Designing a Small Helical Binder for NusB

How can a small protein complement a surface where oily side chains sit among charged and polar ones? That is the problem posed by this largely helical site on NusB, a transcription antitermination protein from Ferrimicrobium. Every structure and binding effect described here is computed rather than measured.

Target sequence: MTQHRSHVDAIEHSRVLREQVISLLYESLLRKVRPMEALGDKARSYPAFVTERIEAIDQQQAIIEATISENLYDWSLQRLNPVDRSILTLAVWELSFKPDLPTSVIISEAIRLADLLSTEESPKFLNGVLAAVANQCRTKAPVVPS

Starting 65-residue binder: QTRIAEILDIHIEQAIEDGIDDARAIERAVARARRELERDFSPTRTERAVRFMRRILRQFRSRRR

Predicted starting complex, target first:
Amino acid sequence: MTQHRSHVDAIEHSRVLREQVISLLYESLLRKVRPMEALGDKARSYPAFVTERIEAIDQQQAIIEATISENLYDWSLQRLNPVDRSILTLAVWELSFKPDLPTSVIISEAIRLADLLSTEESPKFLNGVLAAVANQCRTKAPVVPS
Amino acid sequence: QTRIAEILDIHIEQAIEDGIDDARAIERAVARARRELERDFSPTRTERAVRFMRRILRQFRSRRR
């Protein structure tokens, strides 16, 4: 396998792991339970990438929800469809607590998930919210014109 | 037209209410969602959405025990 193919495989693996996180967050919203309860007694059957994110998101729900809410124009968290809310929750946690992940990677992966699983309008909407969140917690202002 | 998330939410909630006690119940629910999605979305997007729905329903079923 070439180095290029190994890089592509690592990207695809990371994408599968993010899909697993999203599915657990989605379940927690539908069951109206905490993310750790959705993870349940089968936590050992999930990869560390997944369990670390679910555990941290569970512990930091209030901060994550506040950050999202500060960056929603005229919308409440409760009005977001569950897929978009799940994607935002993961992406905002990564922006806030994973400084080693590049902002562009976090946002592009969120957009890919929205394109696959949500509405046609979701990618543009999430991009706007996540750019604002990144400006709040990673950089003072983006200099790149839209 | 860009309603995958809405279609998924409706079908997942309905399936949980109807019962997902076995794999056949899950696959019947998935088949209903697939038929609706195929009308408006590409095969690639449809199959990704159905895979997500199936994962969710299987997670719900395993939590009941």
């Amino acid at each position: 396998m070439t180095q290029h193919r190994s890089h592509v495989d690592a990207i695809e693996h990371s994408r599968v792991l993010r899909e697993q996180v999203i599915s657990l967050l989605y379940e927690s919203l539908l069951r109206k339970v905490r993310p750790m309860e959705a993870l349940g007694d089968k936590a050992r059957s999930y990869p560390a990438f997944v369990t670390e994110r679910i555990e941290a998101i569970d512990q930091q729900q209030a901060i994550i929800e506040a950050t999202i809410s500060e960056n929603l124009y005229d919308w409440s968290l409760q009005r977001l469809n569950p897929v978009d809310r799940s994607i935002l929750t993961l992406a905002v946690w990564e922006l806030s607590f994973k400084p080693d992940l590049p902002t562009s990677v976090i946002i592009s992966e969120a957009i890919r998930l929205a394109d696959l699983l949500s509405t046609e309008e979701s990618p543009k909407f999430l991009n706007g919210v996540l750019a604002a969140v990144a400006n709040q917690c990673r950089t003072k202002a983006p200099v790149v014109p839209s | 037209q860009t309603r995958i998330a809405e279609i998924l939410d409706i079908h997942i909630e309905q399936a949980i209410e109807d019962g997902i006690d076995d794999a056949r119940a899950i696959e019947r629910a998935v088949a209903r969602a697939r038929r609706e999605l195929e009308r408006d979305f590409s095969p690639t997007r449809t199959e990704r959405a159905v895979r997500f729905m199936r994962r969710i329903l299987r997670q719900f079923r395993s939590r009941r025990r």

Each variant is built on the best design so far and compared with it. Substitutions are always in the binder.

1. How does p.Gln59Leu change affinity, given that this helix 3 glutamine hydrogen-bonds to target Ser23 and Glu27? It is predicted to lower it, so glutamine stays. No reliable pose emerges, probably because leucine's side chain cannot form those bonds.

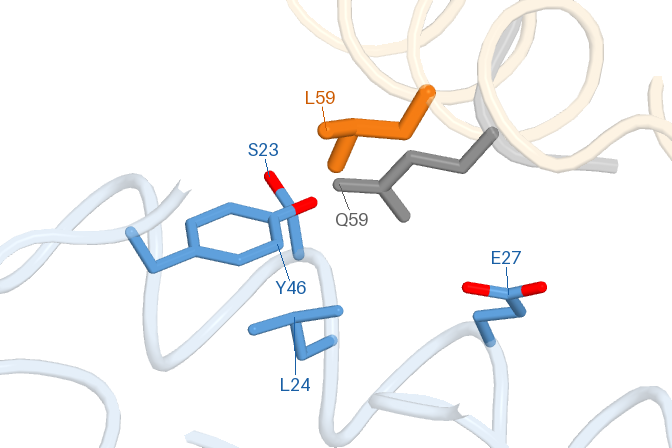
p.Gln59Leu near target Ser23 and Glu27, with the old side chain gray, the new one orange and target residues blue. Only one of the repeated predictions is pictured each time, with dashes for its possible hydrogen bonds; the text counts only contacts that most of the models share.

2. Binder Arg63, in helix 3, forms a salt bridge with target Glu27, hydrogen-bonds to the Ala38 backbone and rests against Arg31. Does p.Arg63Gly make binding stronger, weaker or no different? Stronger, by prediction, and it is kept. Glycine only grazes target Arg31; relieving repulsion between two arginines may outweigh the lost bonds.

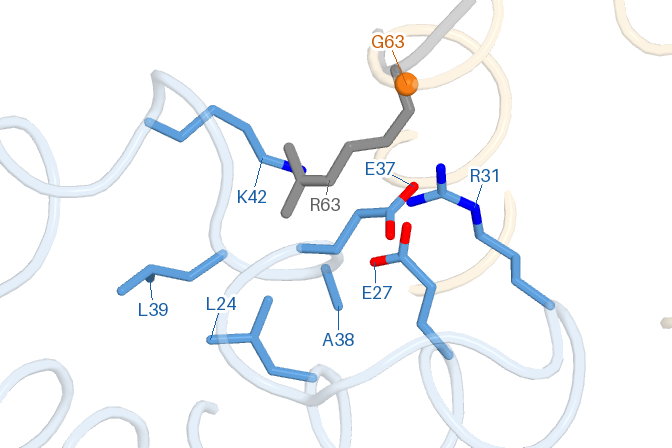
p.Arg63Gly near target Glu27, Arg31 and Ala38.

3. Binder Ala5, in helix 1, touches target Val83 and Ser118 and shares a backbone hydrogen bond with Leu117. Is it true that p.Ala5Pro binds more poorly? Yes, according to the prediction, so alanine stays. The variant cannot be placed confidently; proline's ring may disturb the close approach of the two backbones.

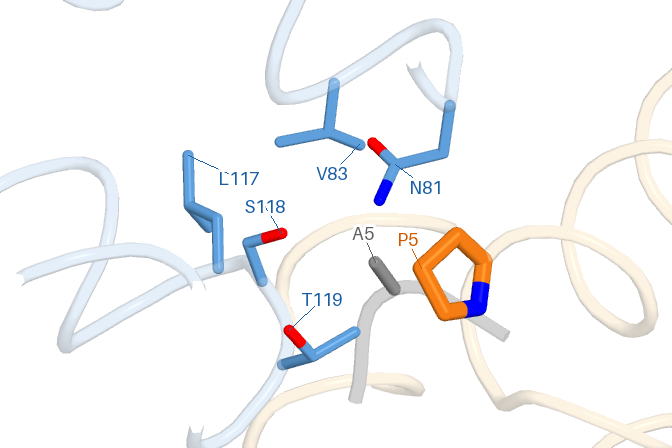
p.Ala5Pro near target Val83, Leu117 and Ser118.

4. Binder Phe52, in helix 3, nestles among target Ile22, Ser23, Tyr26 and Leu117. Which binds more strongly, p.Phe52Lys or the best design so far? The latter, by a wide predicted margin. No dependable pose results, presumably because burying a charge in this mostly oily patch is costly.

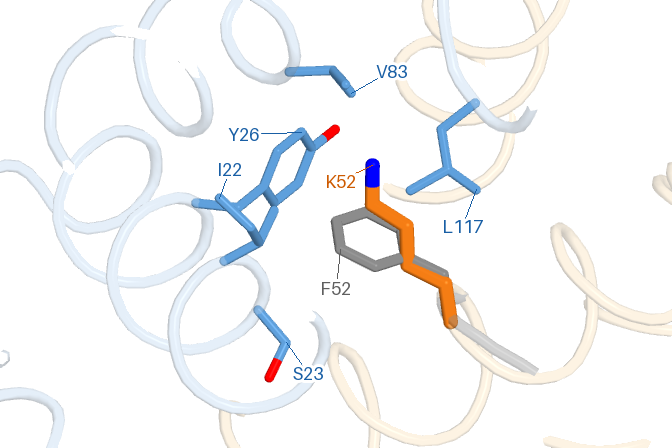
p.Phe52Lys laid onto the earlier design's pose, near target Ile22, Tyr26 and Leu117.

5. Binder Phe60, in helix 3, lies against target Glu27, Leu30 and Arg31. Is p.Phe60Leu affinity-enhancing, affinity-reducing or neutral? It is computed to be roughly neutral and is not adopted. Leucine keeps target Glu27 and Arg31 but loses Leu30, while binder Arg3 gains a salt bridge to target Glu121. The ring seems dispensable.

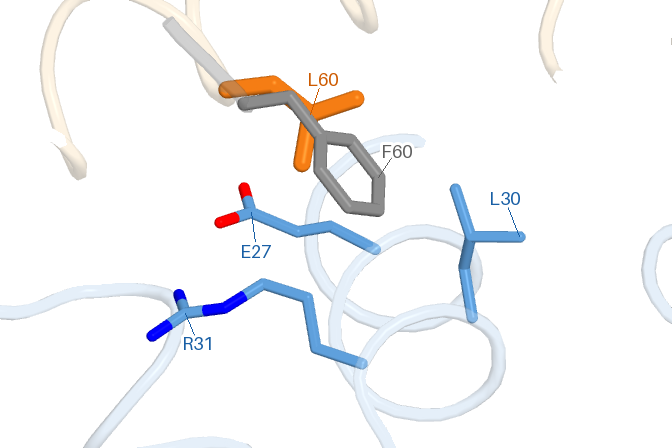
p.Phe60Leu near target Glu27, Leu30 and Arg31.

6. What does p.Arg3Thr do to affinity, at a loop position with no lasting target contact? Predicted affinity rises, and threonine is carried forward. It meets target Thr119, although binder Ala5 loses target Val83. A short side chain may settle more easily here.

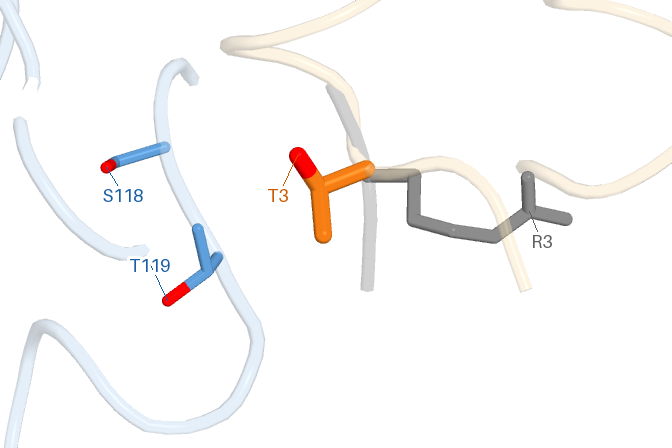
p.Arg3Thr near target Ser118 and Thr119.

7. Does p.Phe52Glu, replacing the ring against target Ile22, Ser23, Tyr26 and Leu117, give a stronger, weaker or unchanged binder? A far weaker one is predicted, so phenylalanine remains. No convincing pose is found. Both charges have now fared badly, suggesting that this patch needs a nonpolar partner.

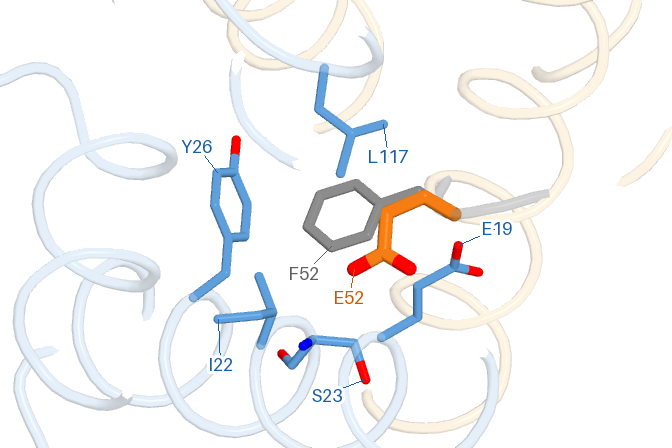
p.Phe52Glu laid onto the earlier design's pose, near target Glu19, Ile22 and Tyr26.

8. Binder Glu13, in helix 1, leans on target Leu30. Would you agree with a colleague who expects p.Glu13Leu to weaken binding? The prediction does, showing a large loss, and glutamate stays. The variant has no trustworthy pose. Two leucines ought to be compatible, so the contacts leave this unexplained.

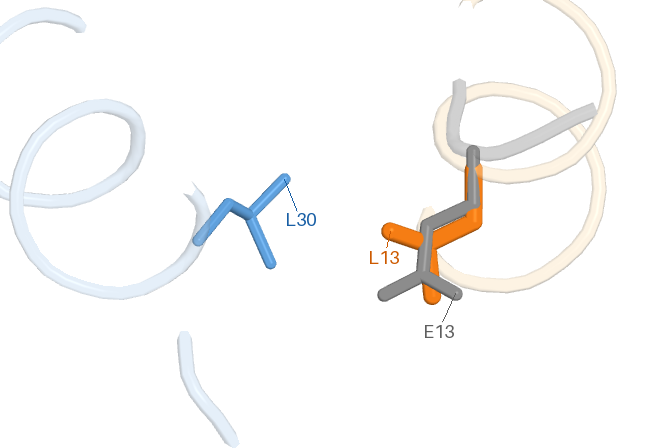
p.Glu13Leu near target Leu30.

9. In helix 3, binder Arg45 hydrogen-bonds to the backbone of target Asp115, while binder Arg48 touches target Leu116 near Arg112. How does p.Arg45Lys with p.Arg48Asn rank against the best design so far? Its predicted binding is far stronger, and both are kept. Lys45 forms a salt bridge with target Asp115; Asn48 retains target Leu116 without the repulsion from Arg112. Better charge matching is the likely reason, though neither substitution can be credited alone.

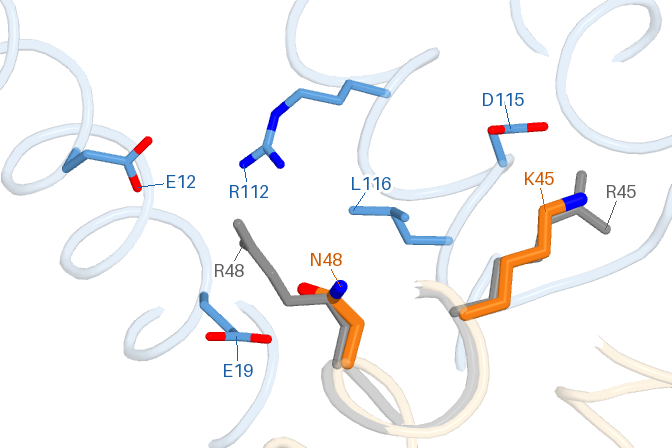
p.Arg45Lys and p.Arg48Asn near target Arg112, Asp115 and Leu116.

10. Binder Glu13 touches target Leu30, and binder Arg51, in helix 3, forms a salt bridge with target Glu19. How would you classify p.Glu13Ala with p.Arg51Leu? Predicted affinity is sharply reduced, and both are discarded. Neither new residue keeps steady contact. The lost bridge may matter, but replacing Glu13 alone was also costly.

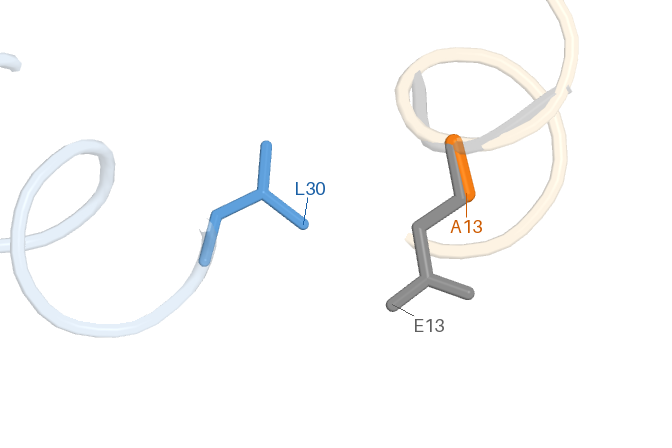
p.Glu13Ala near target Leu30.

11. How does p.Ile16Tyr affect affinity, when this helix 1 isoleucine only brushes target Leu30? Predicted affinity falls steeply, so isoleucine stays. Tyrosine reaches target Arg31, but binder Ile4 and Ala5 lose their backbone hydrogen bonds to target Ser118. The larger ring may lever the helix out of position.

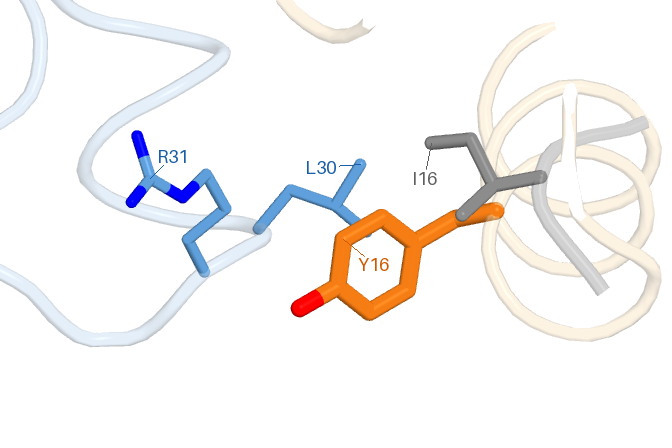
p.Ile16Tyr near target Leu30 and Arg31.

12. Binder Ala5 now touches target Asn81 and Ser118, with backbone hydrogen bonds to Leu117 and Ser118. In this setting, is p.Ala5Pro stronger, weaker or unchanged? Weaker, as modelled, and it is dropped. Proline touches target Asn81, Val83, Ser118 and Thr119 but makes neither bond. Binder Ile4 loses its contacts and Lys45 its salt bridge. Added packing apparently cannot replace backbone pairing.

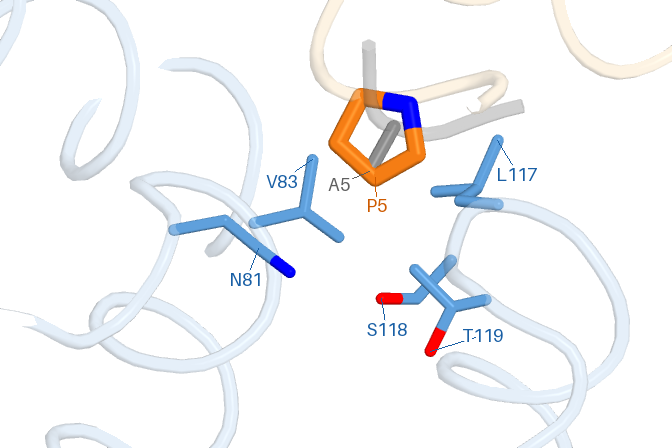
p.Ala5Pro near target Asn81, Val83, Ser118 and Thr119.

13. Binder Ser62, in helix 3, rests against target Lys42. Is it true that p.Ser62Thr binds more poorly? No, predicted binding is comparable, and serine stays. Threonine merely skims that lysine, suggesting that the contact contributes little.

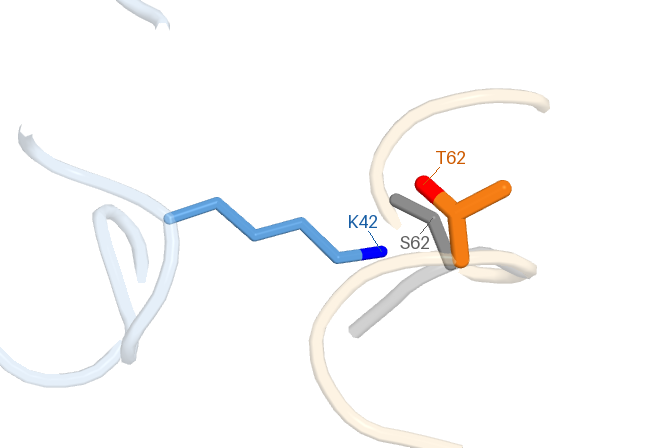
p.Ser62Thr near target Lys42.

14. Binder Leu8, in helix 1, lightly contacts target Tyr26, Val83 and Leu117; binder Phe60 meets target Glu27, Leu30 and Arg31. Which binds more strongly, p.Leu8Asn with p.Phe60His or the best design so far? The prediction favors the existing design. His60 hydrogen-bonds to target Glu27 and touches Arg31, while Asn8 grazes only target Tyr26. Despite some new contacts elsewhere, binder Ile4 and Ala5 each lose a backbone bond. That loosening may explain the result, but the substitutions' effects cannot be separated.

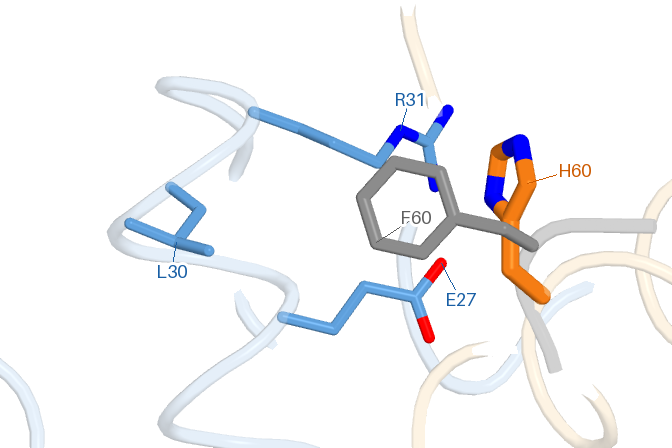
p.Phe60His near target Glu27, Leu30 and Arg31.

15. Binder Ala5 pairs with the backbone of target Leu117 and Ser118, and binder Leu8 skims target Tyr26, Val83 and Leu117. Is p.Ala5Glu with p.Leu8Met enhancing, reducing or neutral? It greatly reduces computed affinity, and neither is kept. Glu5 touches target Asn81, Val83 and Ser118 without the backbone bonds, while Met8 makes only glancing contacts. Binder Ile4 loses its contacts and Lys45 its salt bridge. As with proline, position 5 may be crowded, though methionine could contribute.

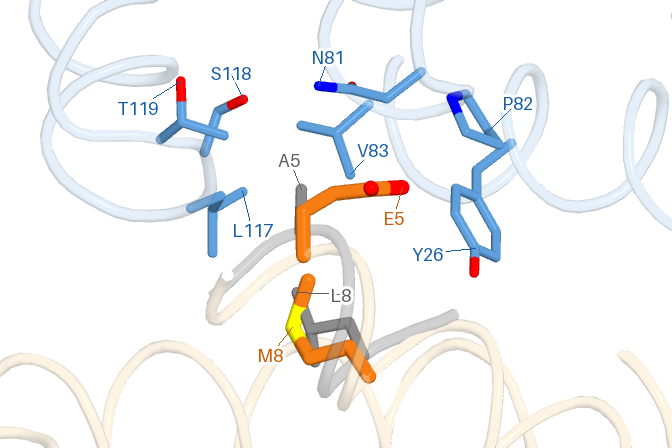
p.Ala5Glu and p.Leu8Met near target Asn81, Val83, Leu117 and Ser118.

16. In helix 3, binder Ile56 sits against target Ser23 and Tyr26, and binder Phe60 against target Glu27, Leu30 and Arg31. How does p.Ile56Val with p.Phe60Tyr change affinity? It is predicted to raise it, and both are carried forward. Valine keeps the same partners; tyrosine keeps all but target Leu30. These contacts neither explain the gain nor show which substitution supplies it.

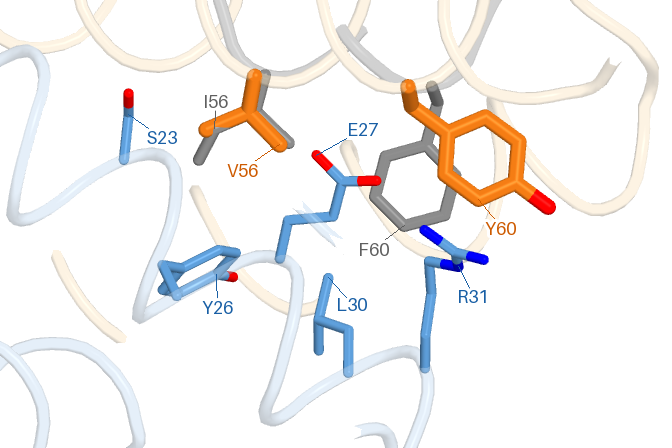
p.Ile56Val and p.Phe60Tyr near target Ser23, Tyr26, Glu27 and Arg31.

17. In helix 1, binder Ile4 touches target Leu117 and pairs with the Ser118 backbone; binder Asp9 hydrogen-bonds to target Tyr26 and touches Pro82. Is p.Ile4Pro with p.Asp9Glu stronger, weaker or unchanged? Far weaker, by prediction, so both are rejected. Pro4 scarcely reaches target Leu117 and Ser118, and Glu9 keeps only target Pro82. Both backbone bonds to target Ser118 vanish, as does binder Lys45's salt bridge. Proline's missing amide hydrogen and glutamate's extra length could each be responsible.

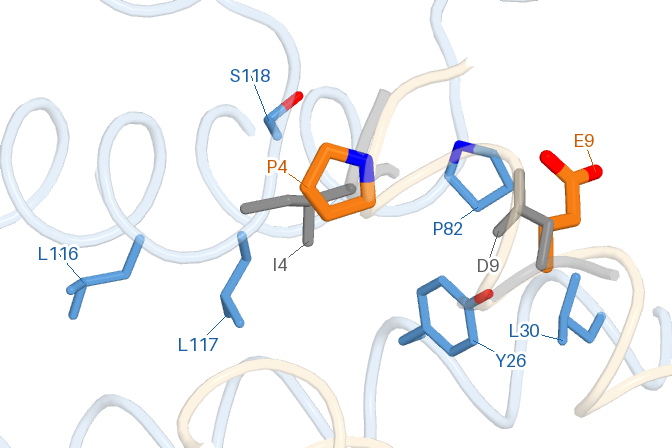
p.Ile4Pro and p.Asp9Glu near target Tyr26, Pro82, Leu117 and Ser118.

The best design overall carries p.Arg3Thr, p.Arg45Lys, p.Arg48Asn, p.Ile56Val, p.Phe60Tyr and p.Arg63Gly. Its interface is confidently modelled, and its predicted binding is far stronger than the starting design's.

Final sequence: QTTIAEILDIHIEQAIEDGIDDARAIERAVARARRELERDFSPTKTENAVRFMRRVLRQYRSGRR

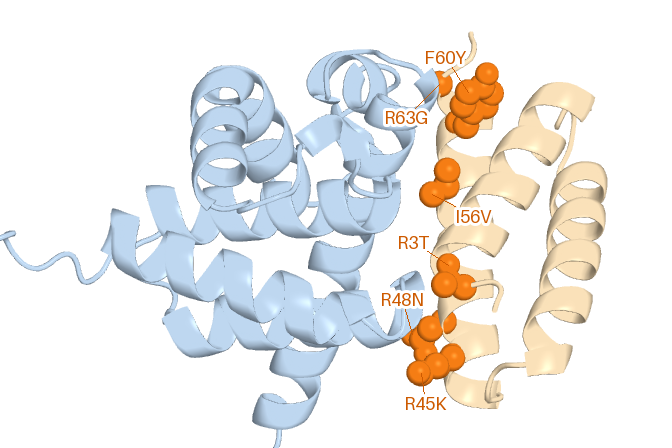
The final complex, with the target pale blue, the binder pale orange and side chains that differ from the start as orange spheres.

So what does NusB want from a binder? In helix 3, the predictions favor hydrophobic Phe52 against target Ile22, Tyr26 and Leu117, and hydrogen-bonding Gln59 beside target Ser23 and Glu27. They favor compact Val56 together with aromatic Tyr60, and positive side chains facing acids: binder Lys45 at target Asp115, and binder Arg51 and Arg55 at target Glu19. Binder positions 48 and 63, which face target arginines, appear better left uncharged.

Around helix 1, the predictions favor short Thr3, nonpolar Ile4 and small Ala5, with the last two pairing with the target backbone. They also favor keeping binder Asp9 for its bond to target Tyr26, and binder Glu13 for less clear reasons. They argue against charge at binder position 52, leucine at 59, a bulky ring at 16, and substitutions, proline included, that disturb backbone pairing at 4 and 5.